# An antibody Fv against a ChrB C-terminal domain-containing protein

The target, a bacterial ChrB C-terminal domain-containing protein: MKWITRERPKVDRIACPWLILRFIDCDAEFLYVPGDDVMRIAAQQRATPYDVPGVELGHHGELCSFDAFVRKYRLADPAVHRLAQIVRGADTGCLHLAPESAGLYAVSVGMSRTFADDHEQLRHGLVLYDALYAWCESGVRS

The starting Fv: VH: QVQLVQSGAEVKKPGASVKVSCKAFGYLFPAAKIHWVRQAPGQGLEWVGWIRPSNGATNYAQKFQGRVTMTRDTSISTAYMELSRLRSDDTAVYYCARLVLNPLSSGIWGQGTMVTVSS VL: DIQMTQSPSSVSASVGDRVTIACRASESVEKFVNWYQQRPGKAPQLLIYAAEYLDSGVPSRFSGSGSGTDFTLTINSLQPEDFATYYCQQYNRSPHTFGGGTKLEIK

Antibody residues are marked HC (heavy chain) or LC (light chain), and residues without a prefix belong to the target. Numbering runs sequentially along each chain and follows no antibody scheme. All structures and binding changes described here were predicted by computation, and none was measured.

The site consisted of helices and adjoining loops. In the starting complex, target Glu137 formed salt bridges with HC Lys33 and HC Arg52 and lay against HC Trp50. In CDR-H3, HC Asn102 hydrogen-bonded to the backbone of Phe23, while HC Pro103 rested on Tyr73 and Arg74. The light chain covered the target from Arg74 to Arg82, using the aromatic side chains of LC Phe32, LC Tyr49, LC Tyr53 and LC Tyr91, with hydrogen bonds from LC Tyr91 to the Ala76 backbone and from LC Asn92 to Arg82.

Each trial was compared with the reference, meaning the best design up to that point.

## 1. HC A57N/LC K31M

The takeaway for HC A57N/LC K31M was that predicted binding improved. Neither original residue had a stable contact with the target. HC Asn57, in CDR-H2, only grazed Ala134, whereas LC Met31, in CDR-L1, settled against His81. Elsewhere, HC Arg52 gained a hydrogen bond to Tyr133, and LC Asn92 lost its side-chain bond to Arg82.

A flexible, uncharged methionine is a plausible partner for a histidine ring, but neither substitution was tested alone, so the credit could not be assigned. Both were carried forward.

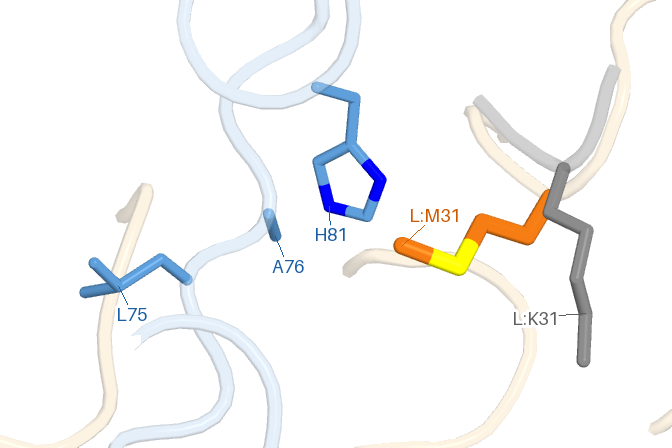
LC K31M near target Leu75, Ala76 and His81, with the old side chain in gray, the new one in orange and target residues in blue. Only one of the repeated predictions is pictured each time, with dashes for its possible hydrogen bonds; the description keeps to bonds found in a majority of the models.

## 2. HC N102E/LC N92Y

Modelled binding by the HC N102E/LC N92Y variant trailed that of the reference. There, HC Asn102 had lightly contacted Phe23, Tyr73, Arg74 and Leu75, and glutamate kept none of this. In CDR-L3, LC Tyr92 leaned on Arg141 but gave up the backbone hydrogen bond to Arg82. A backbone bond between HC Leu101 and Ala76 also disappeared, as did the packing of HC Pro103 against Arg74.

The loss may have reflected a looser fit of both CDR3 loops, though either substitution could have been responsible. Neither was kept.

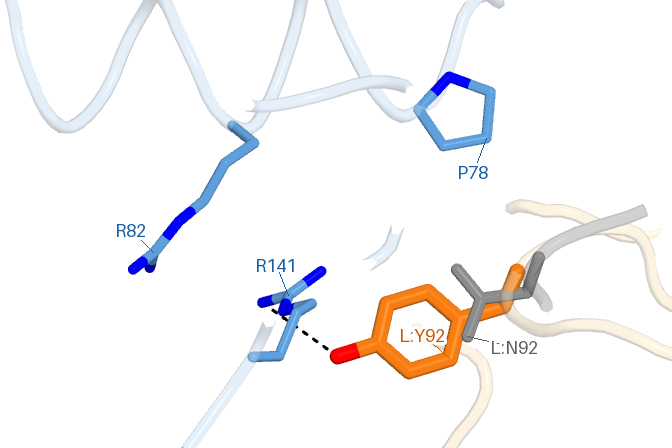
LC N92Y with target Pro78, Arg82 and Arg141.

## 3. HC P103I

Set against the reference, the HC P103I variant was predicted to bind tighter. Isoleucine preserved the proline's contacts with Tyr73 and Arg74 and added a backbone-to-backbone hydrogen bond with Tyr73. Its CDR-H3 neighbours gained packing too, HC Asn102 against Leu75 and HC Leu104 against Tyr73.

Proline lacks an amide hydrogen and restricts the main chain. Replacing it probably let the loop pair with the target backbone and seat more closely. This variant became the reference.

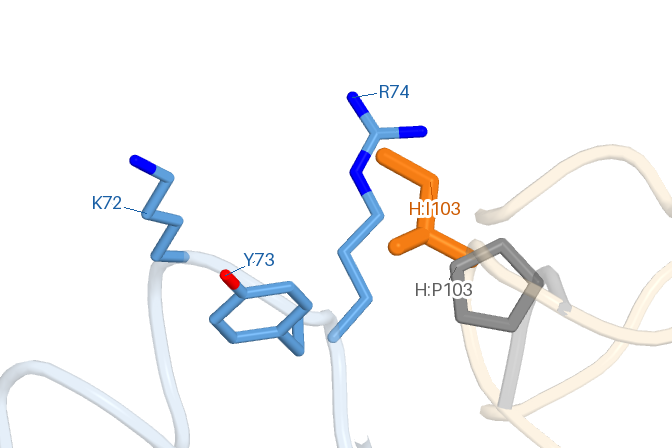
HC P103I with target Lys72, Tyr73 and Arg74.

## 4. LC E30R

LC E30R registered as making little difference to predicted affinity. The CDR-L1 glutamate had made no lasting contact, and arginine merely brushed Pro78, while LC Asn92 lost its backbone hydrogen bond to Arg82. Tolerance of a full charge reversal suggested a peripheral position. The reference was retained.

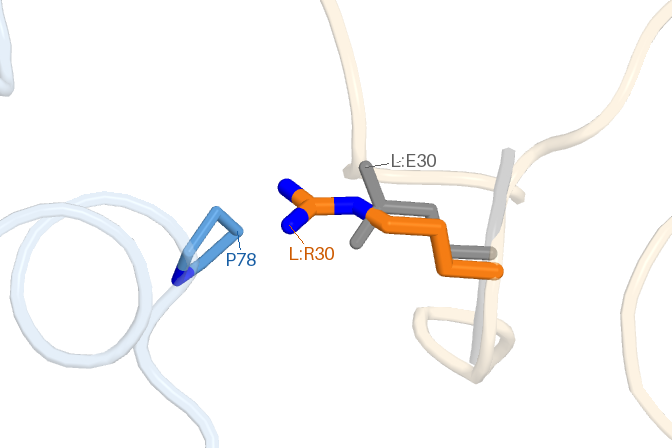
LC E30R beside target Pro78.

## 5. HC L104T

The HC L104T variant showed essentially unchanged binding in the model. Leucine had lain against Ile24 and Tyr73, whereas the smaller, more polar threonine only skimmed Phe23 and Tyr73. Meanwhile, HC Arg52 gained packing against Tyr133. Either the leucine's contacts were worth little or that gain offset their loss. Leucine stayed.

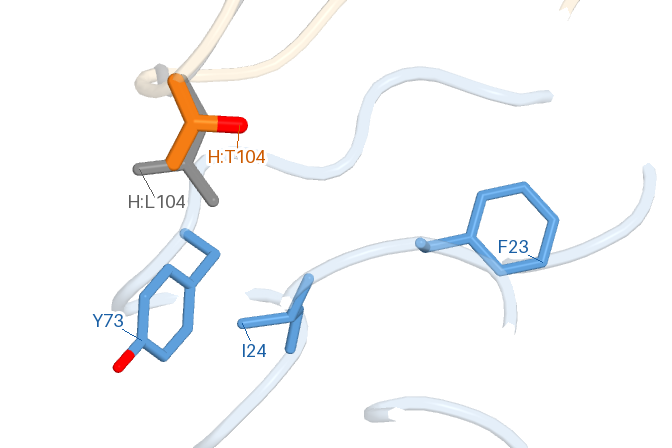
HC L104T with target Phe23, Ile24 and Tyr73.

## 6. HC F29L

For HC F29L, the upshot was an improvement in computed binding. The CDR-H1 phenylalanine had not engaged the target consistently, but leucine lay across Phe23, Ile24 and Asp25. Its neighbours joined in, with HC Tyr27 meeting Cys26 and HC Pro30 meeting Arg22 and Cys26. In exchange, CDR-H3 lost the HC Leu101 backbone bond to Ala76, along with the packing of HC Asn102 against Leu75 and HC Leu104 against Ile24.

A smaller side chain that was still hydrophobic apparently allowed a pose in which CDR-H1 lay along the target from Arg22 to Cys26. The substitution was carried forward.

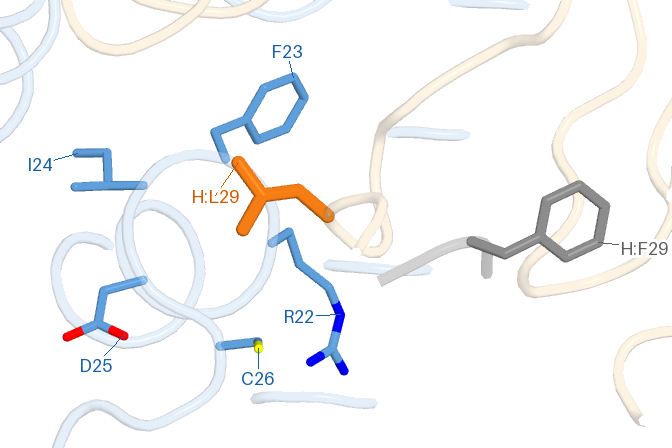
HC F29L with target Arg22 through Cys26, the old binder superimposed on the new pose.

## 7. LC R93K/S94I

Predicted binding by the LC R93K/S94I variant resembled that of the reference. LC Arg93 had made a glancing contact with Ser142, which lysine dropped, and neither serine nor isoleucine at LC position 94 held on to the target. This part of CDR-L3 seemed to offer the added hydrophobic group nothing to cover. Neither substitution was adopted.

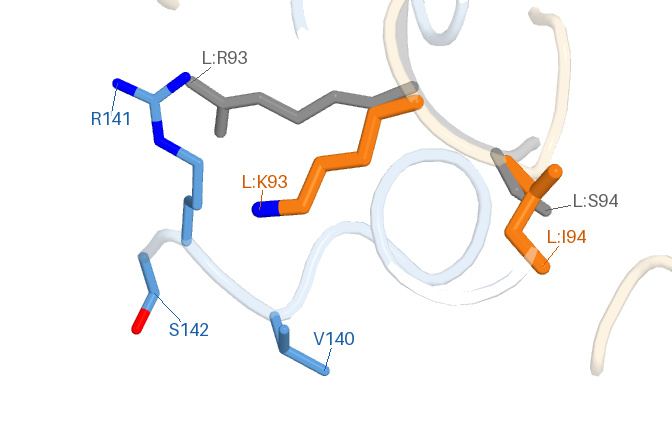
LC R93K/S94I with target Val140, Arg141 and Ser142.

## 8. HC A31E

Compared with the reference, the HC A31E variant was predicted to bind more weakly. The CDR-H1 alanine had nestled against Arg22 and Phe23 and shared a backbone-to-backbone hydrogen bond with Arg22. Glutamate kept the packing but lost the bond, and its carboxylate came close to Asp130. HC Leu29 also slipped off Asp25.

An acid might look attractive beside Arg22, yet no salt bridge formed. Repulsion from Asp130 and the extra bulk probably disturbed the close approach of the backbones. Alanine was retained.

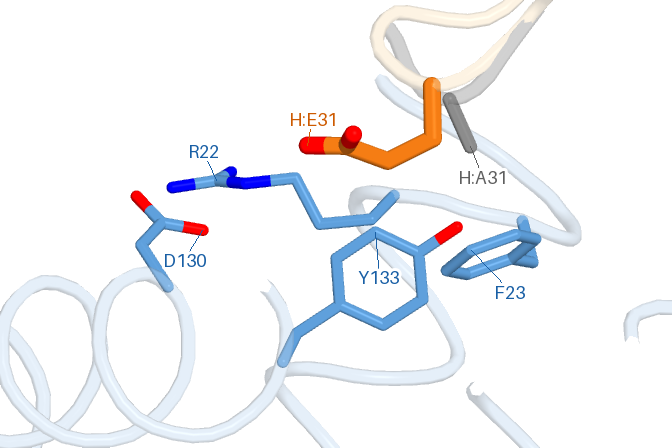
HC A31E with target Arg22, Phe23, Asp130 and Tyr133.

## 9. LC N92M

LC N92M came out as roughly neutral for computed affinity. In the current reference, LC Asn92 again hydrogen-bonded to Arg82 through both backbone and side chain. Methionine replaced those bonds with faint contacts to Pro78 and Arg82. The contacts alone did not explain the lack of a penalty, although hydrogen bonds that compete with water often yield little net benefit. The reference stood.

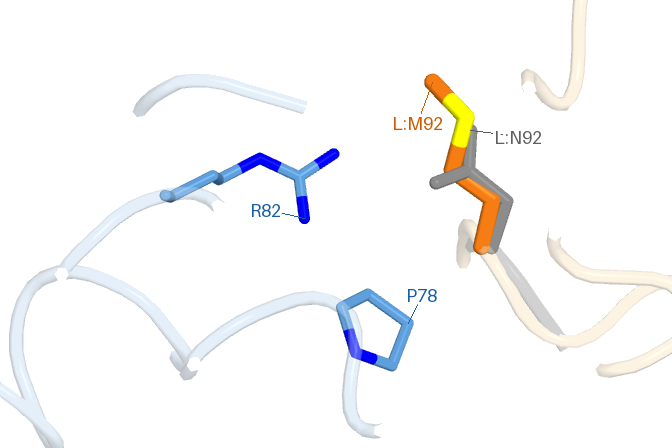
LC N92M with target Pro78 and Arg82.

## 10. HC P30W

The HC P30W variant showed about the same predicted binding. Proline had rested on Arg22 and Cys26. Tryptophan kept Arg22 and reached Tyr133 in place of Cys26, while HC Ala31 lost its packing against Arg22. This CDR-H1 position seemed to have room for a much larger ring, which traded one set of contacts for a comparable one. Proline remained.

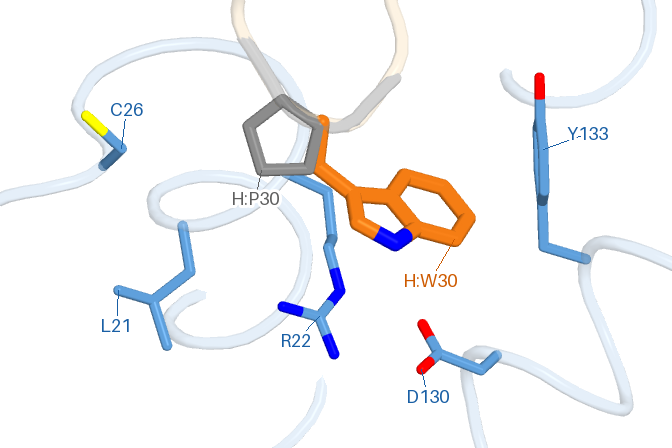
HC P30W with target Leu21, Arg22, Cys26, Asp130 and Tyr133.

## 11. LC N92S

The finding for LC N92S was that modelled binding held steady. Serine gave up the hydrogen bonds to Arg82 and only just reached Pro78 and Arg141. A small polar residue and a long nonpolar one had now each replaced asparagine without evident cost, strengthening the inference that those bonds were dispensable. The substitution was not kept.

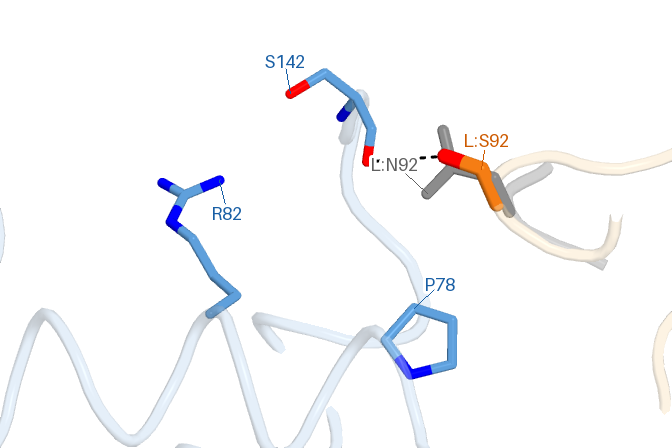
LC N92S with target Pro78, Arg82 and Ser142.

## 12. HC P30E

Computed binding by the HC P30E variant fell behind that of the reference. Glutamate lost the proline's hold on Arg22 and Cys26 and found no stable partner. The effect spread along CDR-H1, as HC Tyr27 left Cys26 and HC Leu29 left Ile24 and Asp25.

CDR-H3 recovered the HC Leu101 bond to Ala76 and the HC Asn102 contact with Leu75, so the exchange seen in trial 6 was partly reversed. This suggested that the CDR-H1 contacts were the more valuable set. The reference was unchanged.

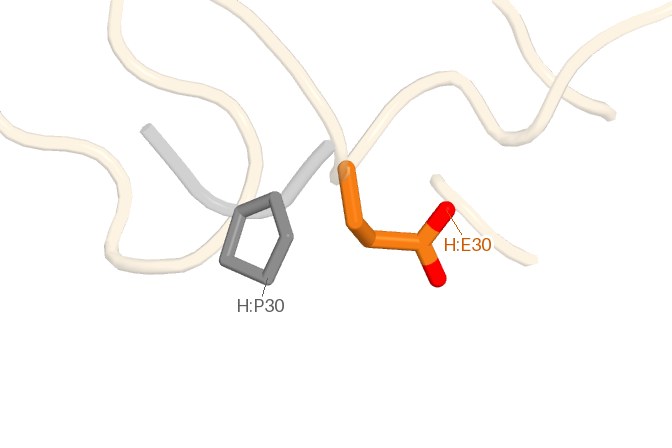
HC P30E, with the old binder superimposed on the new pose and no target residue near enough to draw.

## 13. HC L104F

The HC L104F variant and the reference were predicted to bind about equally well. Phenylalanine lay against Tyr73 just as leucine had, and its ring gained no further partner. Together with the earlier threonine result, this implied that the position was fairly indifferent to side-chain size. Leucine was kept.

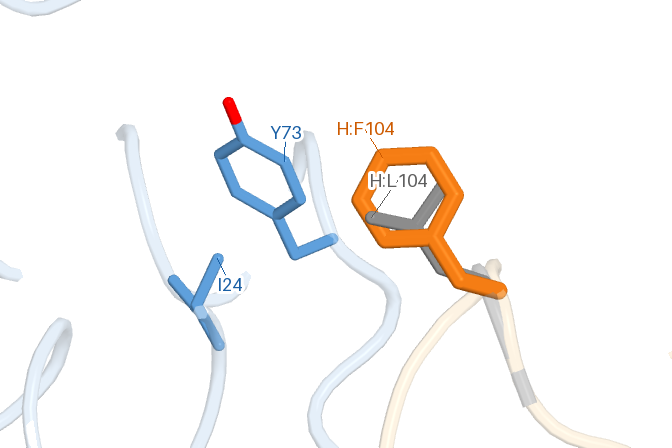
HC L104F with target Ile24 and Tyr73.

## 14. HC I103D

HC I103D signalled no clear shift in expected affinity. Aspartate maintained the backbone hydrogen bond with Tyr73 and the packing against Tyr73 and Arg74, without forming a salt bridge to the arginine. That such different side chains served alike suggested that the gain in trial 3 had come from freeing the backbone of proline, more than from hydrophobicity. Isoleucine stayed in the reference.

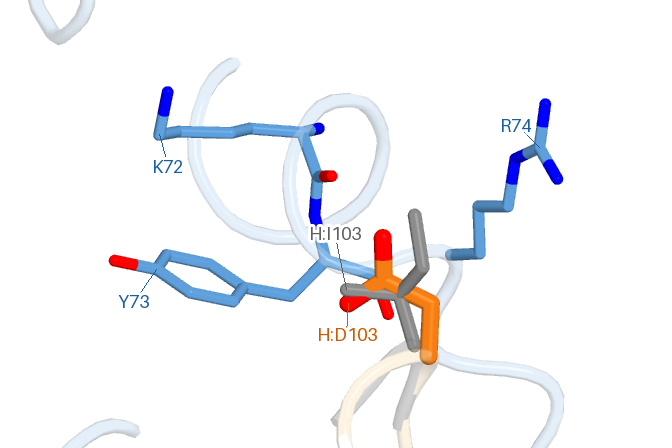
HC I103D with target Lys72, Tyr73 and Arg74.

## 15. HC P30D

The HC P30D variant showed poorer binding in the prediction. Like glutamate, aspartate abandoned Arg22 and Cys26, and again HC Tyr27 parted from Cys26 and HC Leu29 from Ile24 and Asp25.

Since tryptophan had been tolerated, the loss of proline's rigidity was unlikely to be the whole cause. More probably, the position needed a nonpolar surface to lay against the target, which a strongly hydrated carboxylate could not supply. Proline was retained.

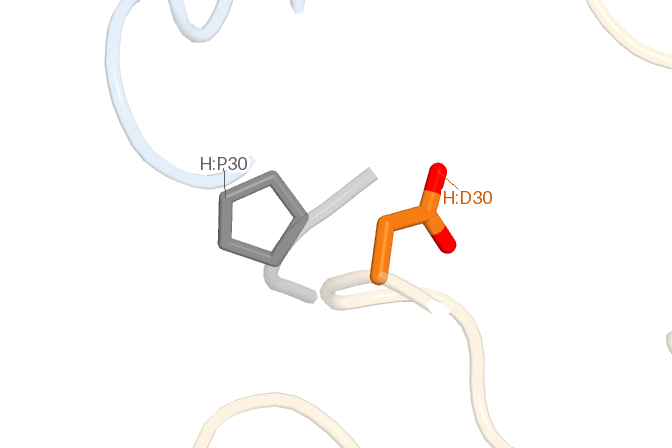
HC P30D, with the old binder overlaid on the new pose and no target residue within drawing range.

## 16. HC L29D/LC Y53D

With HC L29D/LC Y53D, predicted binding deteriorated. HC Asp29 only brushed Arg22 and Phe23, where leucine had covered Phe23, Ile24 and Asp25, and HC Ala31 lost its packing against Arg22. In CDR-L2, LC Asp53 replaced the tyrosine's packing against Arg74 with a salt bridge. HC Leu101 regained its backbone bond to Ala76, and HC Asn102 its contact with Leu75.

A weakened CDR-H1 would fit the earlier trials, but the paired substitutions could not be separated, and the value of the salt bridge remained unknown. Neither was carried forward.

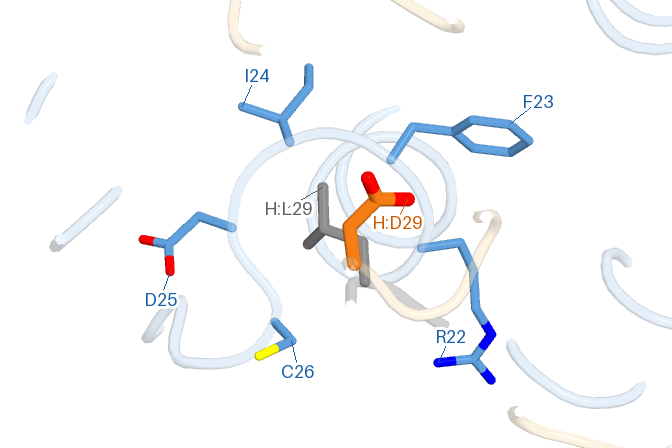
HC L29D with target Arg22, Phe23, Ile24, Asp25 and Cys26.

## The resulting design

The best design was the variant from trial 6, carrying HC F29L/A57N/P103I and LC K31M. It was predicted to bind far better than the starting Fv, and its interface was modelled with confidence.

Its sequence: VH: QVQLVQSGAEVKKPGASVKVSCKAFGYLLPAAKIHWVRQAPGQGLEWVGWIRPSNGNTNYAQKFQGRVTMTRDTSISTAYMELSRLRSDDTAVYYCARLVLNILSSGIWGQGTMVTVSS VL: DIQMTQSPSSVSASVGDRVTIACRASESVEMFVNWYQQRPGKAPQLLIYAAEYLDSGVPSRFSGSGSGTDFTLTINSLQPEDFATYYCQQYNRSPHTFGGGTKLEIK

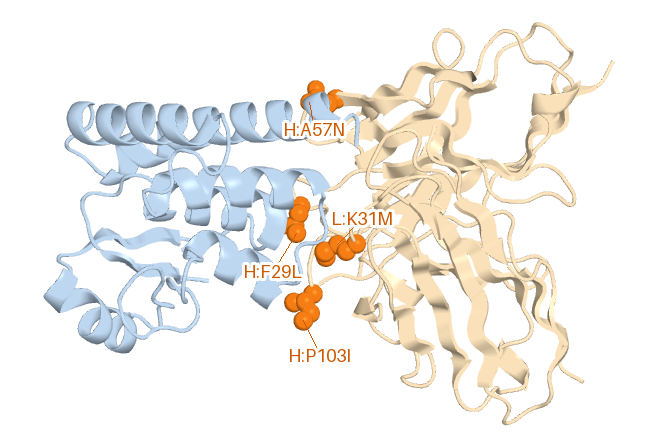
The whole final complex, with the target in pale blue, the binder in pale orange and the side chains that differ from the start as orange spheres.

## What the target favoured

The predictions favoured a CDR-H1 lying closely along target Arg22 to Cys26. That meant leucine at HC 29, a largely nonpolar ring such as proline or tryptophan at HC 30, and a small alanine at HC 31, whose backbone paired with Arg22. In CDR-H3, they favoured a residue at HC 103 whose backbone could bond to Tyr73, with isoleucine and aspartate serving alike.

HC Lys33, HC Trp50 and HC Arg52 around Glu137, and the light-chain aromatics over Ala76 and Pro78, featured in both the starting and final interfaces, although their importance was never tested. LC Met31 added contact with His81, but its predicted benefit was seen only together with HC Asn57. HC 104 and LC 30, 92, 93 and 94 accepted alternatives without gain.

The predictions argued against proline at HC 103, phenylalanine at HC 29, and acidic side chains at HC 30, HC 31 and probably HC 29. Despite the nearby positive charge of Arg22, this stretch of the target appeared to prefer nonpolar packing and a close fit between backbones.